Interviewer: The target is a Roadblock/LC7 domain-containing protein: MNAHAKHEGLPGEELGMPIDPGLDPAHEAEILVLTPRAPEPNDGIEMDADIAEYWELWSEQIGHALVPVLEKLEKSLPGFASAMICTADGFNLCTLGVEEEQVTRLSAMTSSLHSIADVMSTSVHEGDELLDVLSLSNGSSSTVLMAIRHLIIGQVLLWVTAENDTLGALLMRARVAARDVSSILRDR

The starting design is a 66-residue minibinder: SKRLRRREYERKVNSTFIKHLPLASQTDDEDEKERIANEMLAQHRDLGFTDDELAEARDWFKQFIN

Backbone model:
Amino acid sequence: MNAHAKHEGLPGEELGMPIDPGLDPAHEAEILVLTPRAPEPNDGIEMDADIAEYWELWSEQIGHALVPVLEKLEKSLPGFASAMICTADGFNLCTLGVEEEQVTRLSAMTSSLHSIADVMSTSVHEGDELLDVLSLSNGSSSTVLMAIRHLIIGQVLLWVTAENDTLGALLMRARVAARDVSSILRDR
Amino acid sequence: SKRLRRREYERKVNSTFIKHLPLASQTDDEDEKERIANEMLAQHRDLGFTDDELAEARDWFKQFIN
């Protein structure tokens, strides 16, 4: 099976993503599996070092707990390209299919997009309800952004993009993933 | 308004939760854990969370620190 076809035409993919031979089996060649990533440290919380360190540990634990949600989502979508879970203010929790150097930028852009869409929605409807879903389609690509609320943690955003899947299929699978996120956040 | 303040609060990482978590986790005194939980939730009351929402949040926090 050749997973490299999904990265065709991407900048920085000329290396075919190096396989780390120090961690792994004798012939890890040519099978490229999308690698989920738990969050890298985020310093968006301005507090003393002990509190900031605790945030970093907690967010890493949550990110690891959420990885199976992204893996299940990927298996349910034949056209899966990438997904990410972040806080509503843009701190990454985990990703799948996102280049490491793009994670912070994508998290910030997702946060900004949600904020703008939420303001537009509130301006039109005058309701108290938070925006819970945004969808985009361009060409063969569809993207869904879902917001998940938790009474203590706040809003968490799920972002997922797929190629050549219908928007309806993507939306359905994203809703399942959002419920899984909510359940994990509640049960922790 | 409370509505707008709650909306803004819910969009940010809850720094109040993070600040109180190590304090609650480092004590075995149940009265002290309850006092810390109540301090953490004081801001929620000011933002218009309902009594049912506060009870659910309190139960979650107590479960989390056990």

What does the site look like?

Designer: The target offers helical residues Ile51, Tyr54, Trp55 and Trp58, a loop carrying Leu151, Ile152 and Ile153, and acidic residues including Asp89. All structures and outcomes here are computed, not measured, so real binding may differ.

Interviewer: Binder Ala57, in helix 3, touches target Ile152. What is the predicted binding consequence of alanine 57 to leucine?

Designer: Decline, and a large one. The variant has no reliable placement, perhaps because leucine is too bulky beside the target's loop.

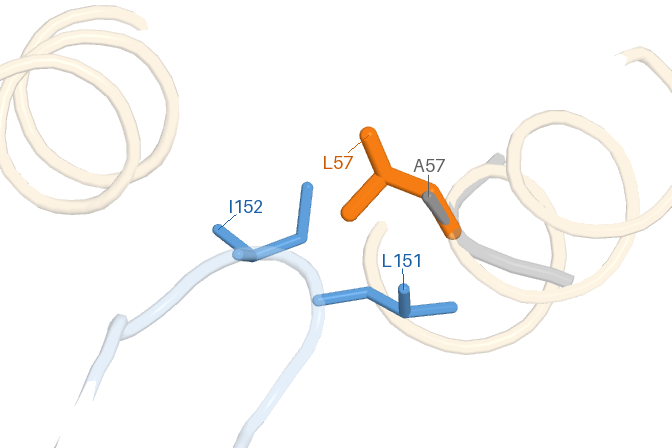
Alanine 57 to leucine, overlaid on the earlier pose, with the old side chain gray, the new one orange, and target Leu151 and Ile152 blue. Here and below, any dashes link polar atoms that lie close in one sampled model; the text goes by what most predictions agree on, which may be fewer bonds.

Interviewer: Binder Glu56, also in helix 3, rests against target Leu151. Is glutamate 56 to glutamine likely to strengthen binding?

Designer: No, it probably weakens it, and the pose becomes uncertain. Glutamine keeps the shape and drops the charge, but a contact with leucine doesn't explain why that matters.

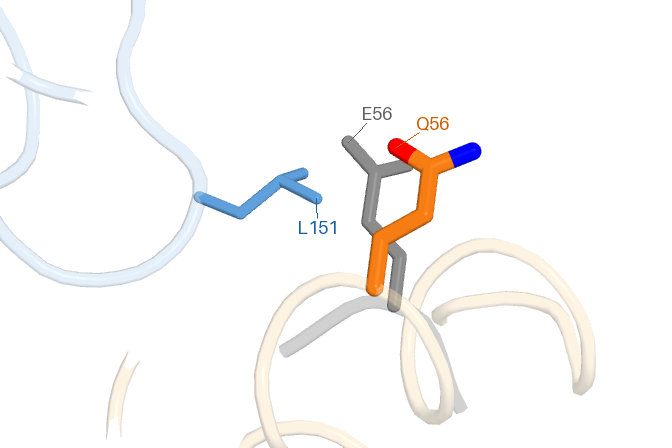
Glutamate 56 to glutamine, beside target Leu151.

Interviewer: Binder Arg11, in helix 1, meets target His114 and Ser115 and shares a backbone hydrogen bond with target Asp89. How does arginine 11 to aspartate stack up against the best design so far?

Designer: Far behind it in predicted binding, with no dependable pose. The new negative charge may repel target Asp89.

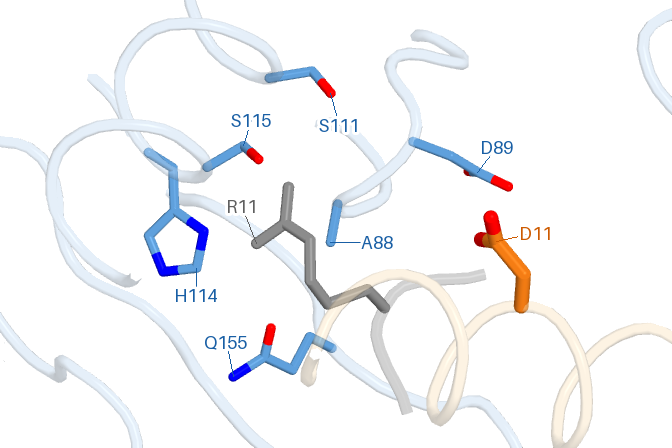
Arginine 11 to aspartate, overlaid on the earlier pose, near target Asp89, His114 and Ser115.

Interviewer: Binder Asn14, in helix 1, touches target Ile152 and hydrogen-bonds to its backbone. What's the verdict on asparagine 14 to leucine?

Designer: Favorable: much stronger predicted binding, so this replacement carries forward. Leucine nestles among target Trp55, Trp58, Ile152 and Ile153. The pose shifts, breaking salt bridges from binder Arg3 and Arg7 to target Asp128 and Asp118, respectively. Burying a nonpolar side chain in this greasy patch probably outweighs the lost polar bonds.

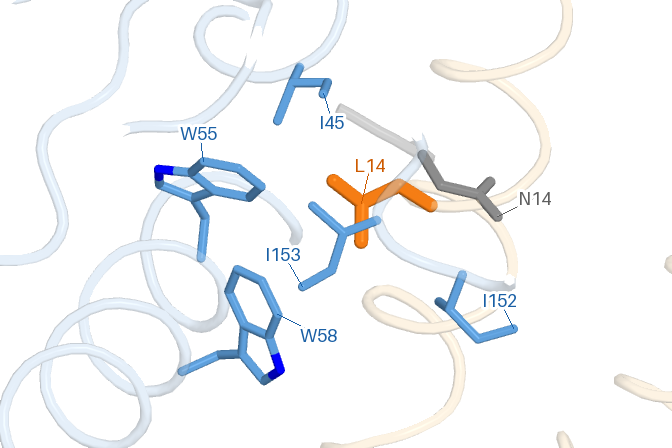
Asparagine 14 to leucine, among target Trp55, Trp58, Ile152 and Ile153.

Interviewer: With binder Leu14 against those tryptophans and isoleucines, what's the likely effect of leucine 14 to tyrosine?

Designer: Likely a large loss in binding. No trustworthy arrangement emerges. Tyrosine's ring may be too big, and its hydroxyl costly to bury.

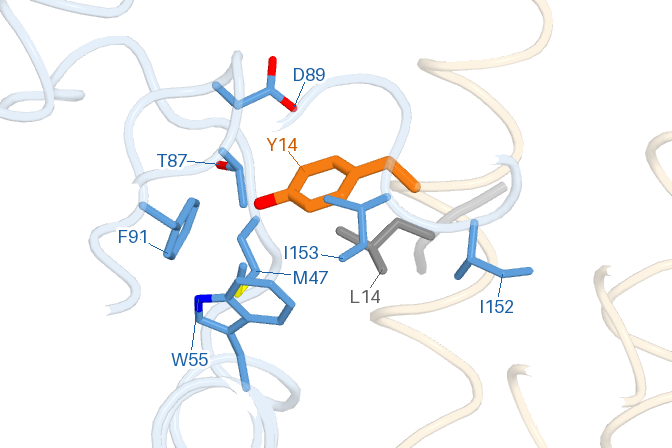
Leucine 14 to tyrosine, near target Met47, Trp55, Phe91 and Ile152.

Interviewer: Binder Ala57 now only grazes target Leu151 and Ile152. In this setting, is alanine 57 to leucine harmful or helpful to the complex?

Designer: Very harmful, the prediction says, and again the placement is unresolved. Light contact need not mean spare room: leucine may crowd the target's loop or the binder's own helices.

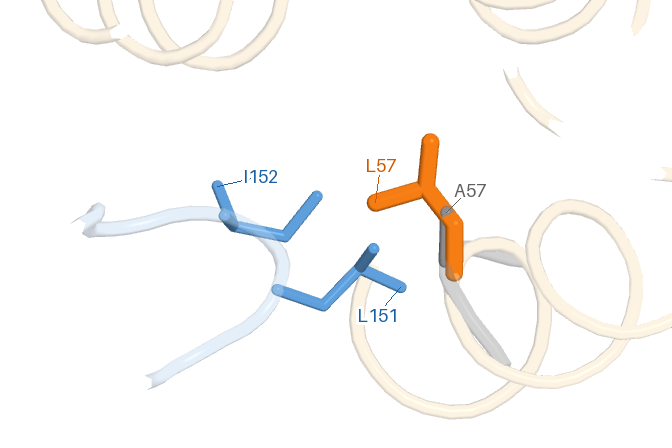
Alanine 57 to leucine, overlaid on the earlier pose, beside target Leu151 and Ile152.

Interviewer: Binder Phe49, in a loop, contacts target Leu151 and Ile152. What is expected for binding from phenylalanine 49 to methionine?

Designer: Improvement, and the replacement is kept. Methionine touches only target Leu151, while binder Phe17 gains target Trp58 and binder Trp60 gains target Ile62. A flexible chain in place of a rigid ring may let the rest of the interface settle.

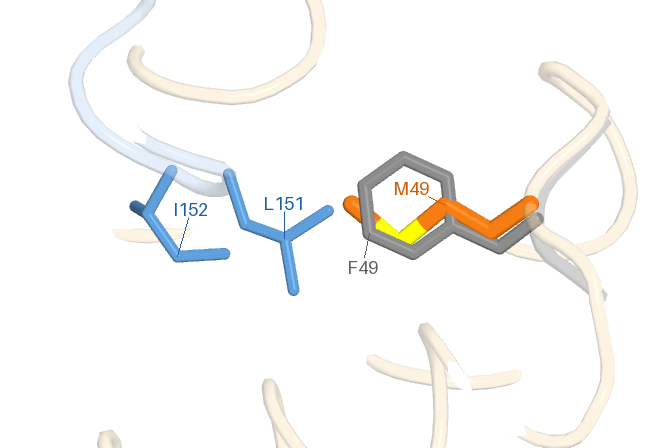
Phenylalanine 49 to methionine, with the old binder overlaid on the new pose, beside target Leu151 and Ile152.

Interviewer: Binder Trp60, in helix 3, touches target Trp58, Ile62, His150, Ile152 and Ile153, and hydrogen-bonds to the backbone of target Leu185. Is tryptophan 60 to threonine likely to strengthen binding?

Designer: No, it probably weakens it. Threonine just brushes target Trp58 and Arg188, and binder Gln63 loses its hydrogen bond to the latter's backbone. The small side chain presumably leaves the ring's space unfilled.

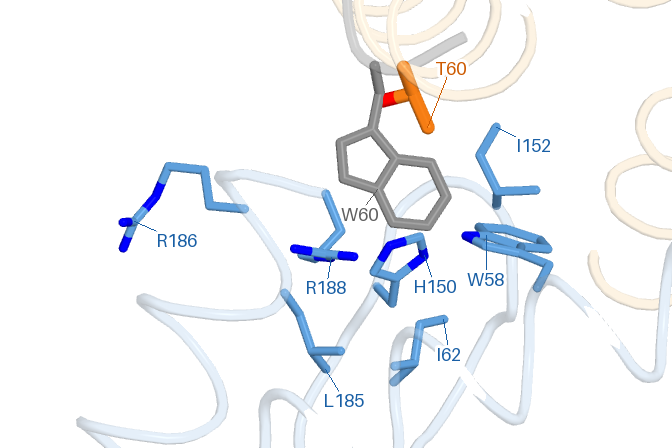
Tryptophan 60 to threonine, near target Trp58, Ile62, His150 and Leu185.

Interviewer: Binder Arg11 now forms a salt bridge with target Asp89. How does arginine 11 to glutamate compare with the best design so far?

Designer: Behind it on predicted binding. Glutamate sits near target Glu13 and Asp89, so attraction probably turns into repulsion, consistent with the aspartate round.

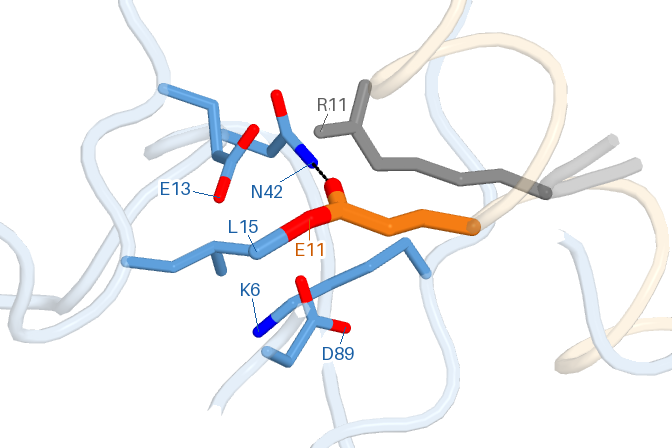
Arginine 11 to glutamate, near target Glu13 and Asp89.

Interviewer: Binder Trp60 still spans target Trp58 and the loop around Ile152. What's the verdict on tryptophan 60 to valine?

Designer: Unfavorable: weaker modelled binding. Valine reaches only target Arg188. Contacts elsewhere rearrange, with binder Ile18 gaining target Met47 and binder Leu21 losing target Trp58. Being nonpolar seems insufficient without tryptophan's reach or its hydrogen bond.

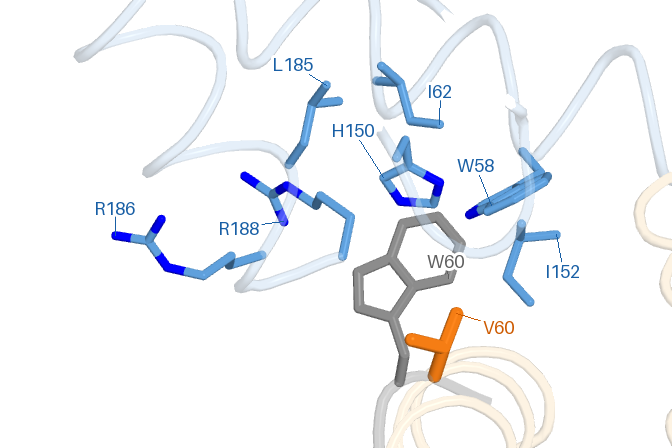
Tryptophan 60 to valine, near target Trp58, Ile152 and Arg188.

Interviewer: Binder Pro22, in helix 1, leans on target Tyr54. What's the likely effect of proline 22 to methionine?

Designer: Likely a gain in binding, making this the best design so far. Methionine keeps target Tyr54 and adds Asp50 and Ile51, though losses elsewhere include binder Glu10's hydrogen bond to target Gln155. The longer chain probably helps by covering more of the target's helix, and removing proline may also steady the binder's own.

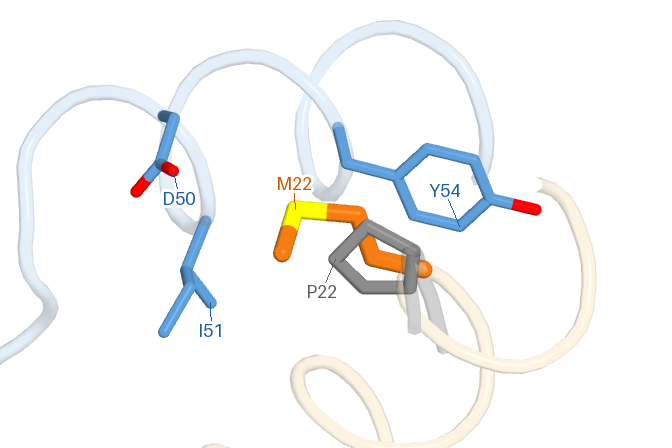
Proline 22 to methionine, beside target Asp50, Ile51 and Tyr54.

Interviewer: Binder Phe17, in helix 1, lies against target Trp58 and Ile152. Is phenylalanine 17 to tryptophan harmful or helpful?

Designer: Neither; it is predicted to be roughly neutral, so phenylalanine stays. The larger ring meets the same partners. Binder Glu10 regains its hydrogen bond, while binder Leu14 and Trp60 lose some contact with the target's loop, changes that may cancel.

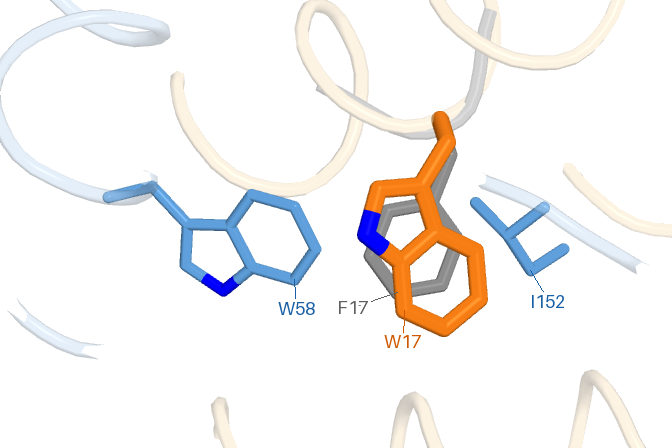
Phenylalanine 17 to tryptophan, with the old binder overlaid on the new pose, beside target Trp58 and Ile152.

Interviewer: Binder Leu14 currently touches target Met47, Trp55 and Ile152. What is the computed binding consequence of leucine 14 to phenylalanine?

Designer: Decline. The ring meets target Trp55, Trp58, Ile152 and Ile153 but leaves Met47, and binder Trp60 no longer nestles against target Leu185. Together with tyrosine, this suggests that aromatic rings fit here less well than leucine.

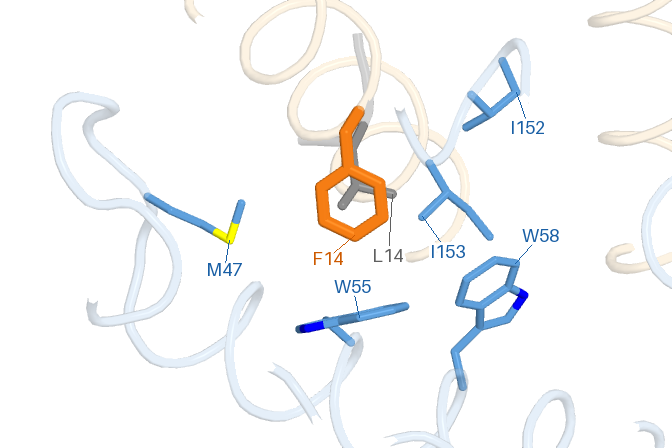
Leucine 14 to phenylalanine, among target Met47, Trp55, Trp58 and Ile152.

Interviewer: Binder Arg11 now touches target Gly44 and still pairs with target Asp89. What's the verdict on arginine 11 to histidine?

Designer: Indifferent: no real change in predicted binding, so arginine remains. Histidine contacts target Glu46, and binder Gln63 gains a hydrogen bond to target Arg186's backbone. Avoiding negative charge here seems to matter more than keeping the salt bridge.

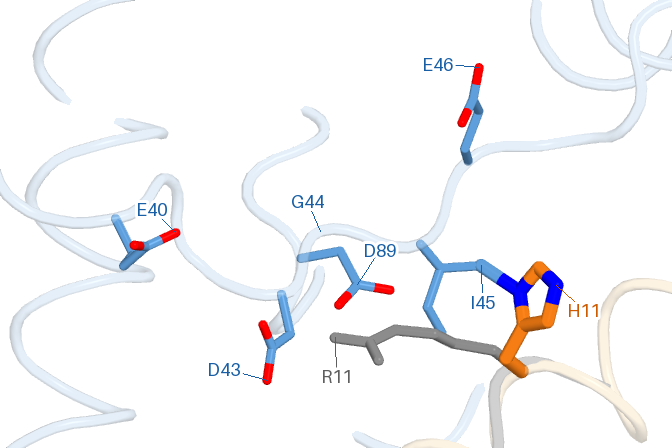
Arginine 11 to histidine, near target Gly44, Glu46 and Asp89.

Interviewer: Binder Trp60 now contacts target Trp58, His150, Ile152, Ile153 and Leu185, keeping its hydrogen bond. What's the likely effect of tryptophan 60 to threonine in this design?

Designer: Likely a large loss in binding. Threonine again only skims target Trp58 and Arg188, and binder Leu21 loses target Tyr54 and Trp58. New hydrogen bonds elsewhere apparently cannot make up for the missing ring.

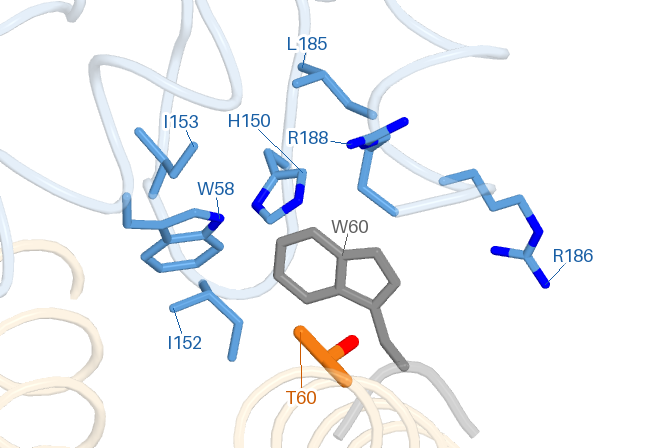
Tryptophan 60 to threonine, near target Trp58, His150, Ile153 and Leu185.

Interviewer: Which design is best overall?

Designer: The one combining asparagine 14 to leucine, phenylalanine 49 to methionine and proline 22 to methionine. It has a confidently modelled interface and is predicted to bind far better than the start.

Its sequence is: SKRLRRREYERKVLSTFIKHLMLASQTDDEDEKERIANEMLAQHRDLGMTDDELAEARDWFKQFIN

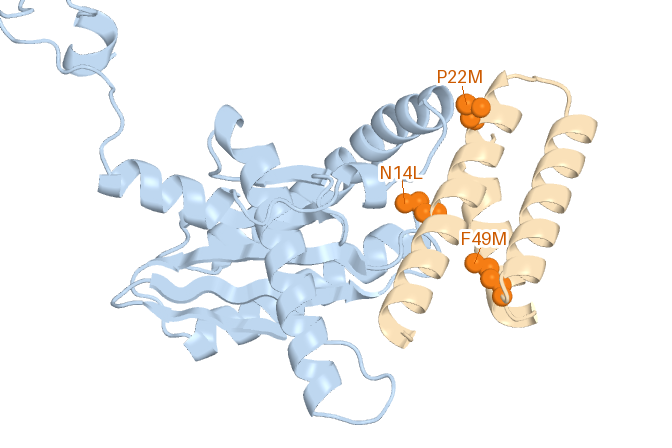
The whole final complex, with the target pale blue, the binder pale orange and the side chains that differ from the start as orange spheres.

Interviewer: So what does this target want from a binder?

Designer: The predictions favor nonpolar side chains sized to their places. On the binder, that means leucine at 14 against target Trp55 and Ile152, and tryptophan at 60 spanning target Trp58 and the loop while bonding to target Leu185's backbone. They favor methionine at 22, along target Ile51 and Tyr54, and at 49, beside target Leu151. Binder position 17 accepts phenylalanine or tryptophan, 11 accepts arginine or histidine, and 56 prefers glutamate to glutamine. They argue against acidic residues at 11, aromatic rings at 14, leucine's bulk at 57 and small side chains at 60.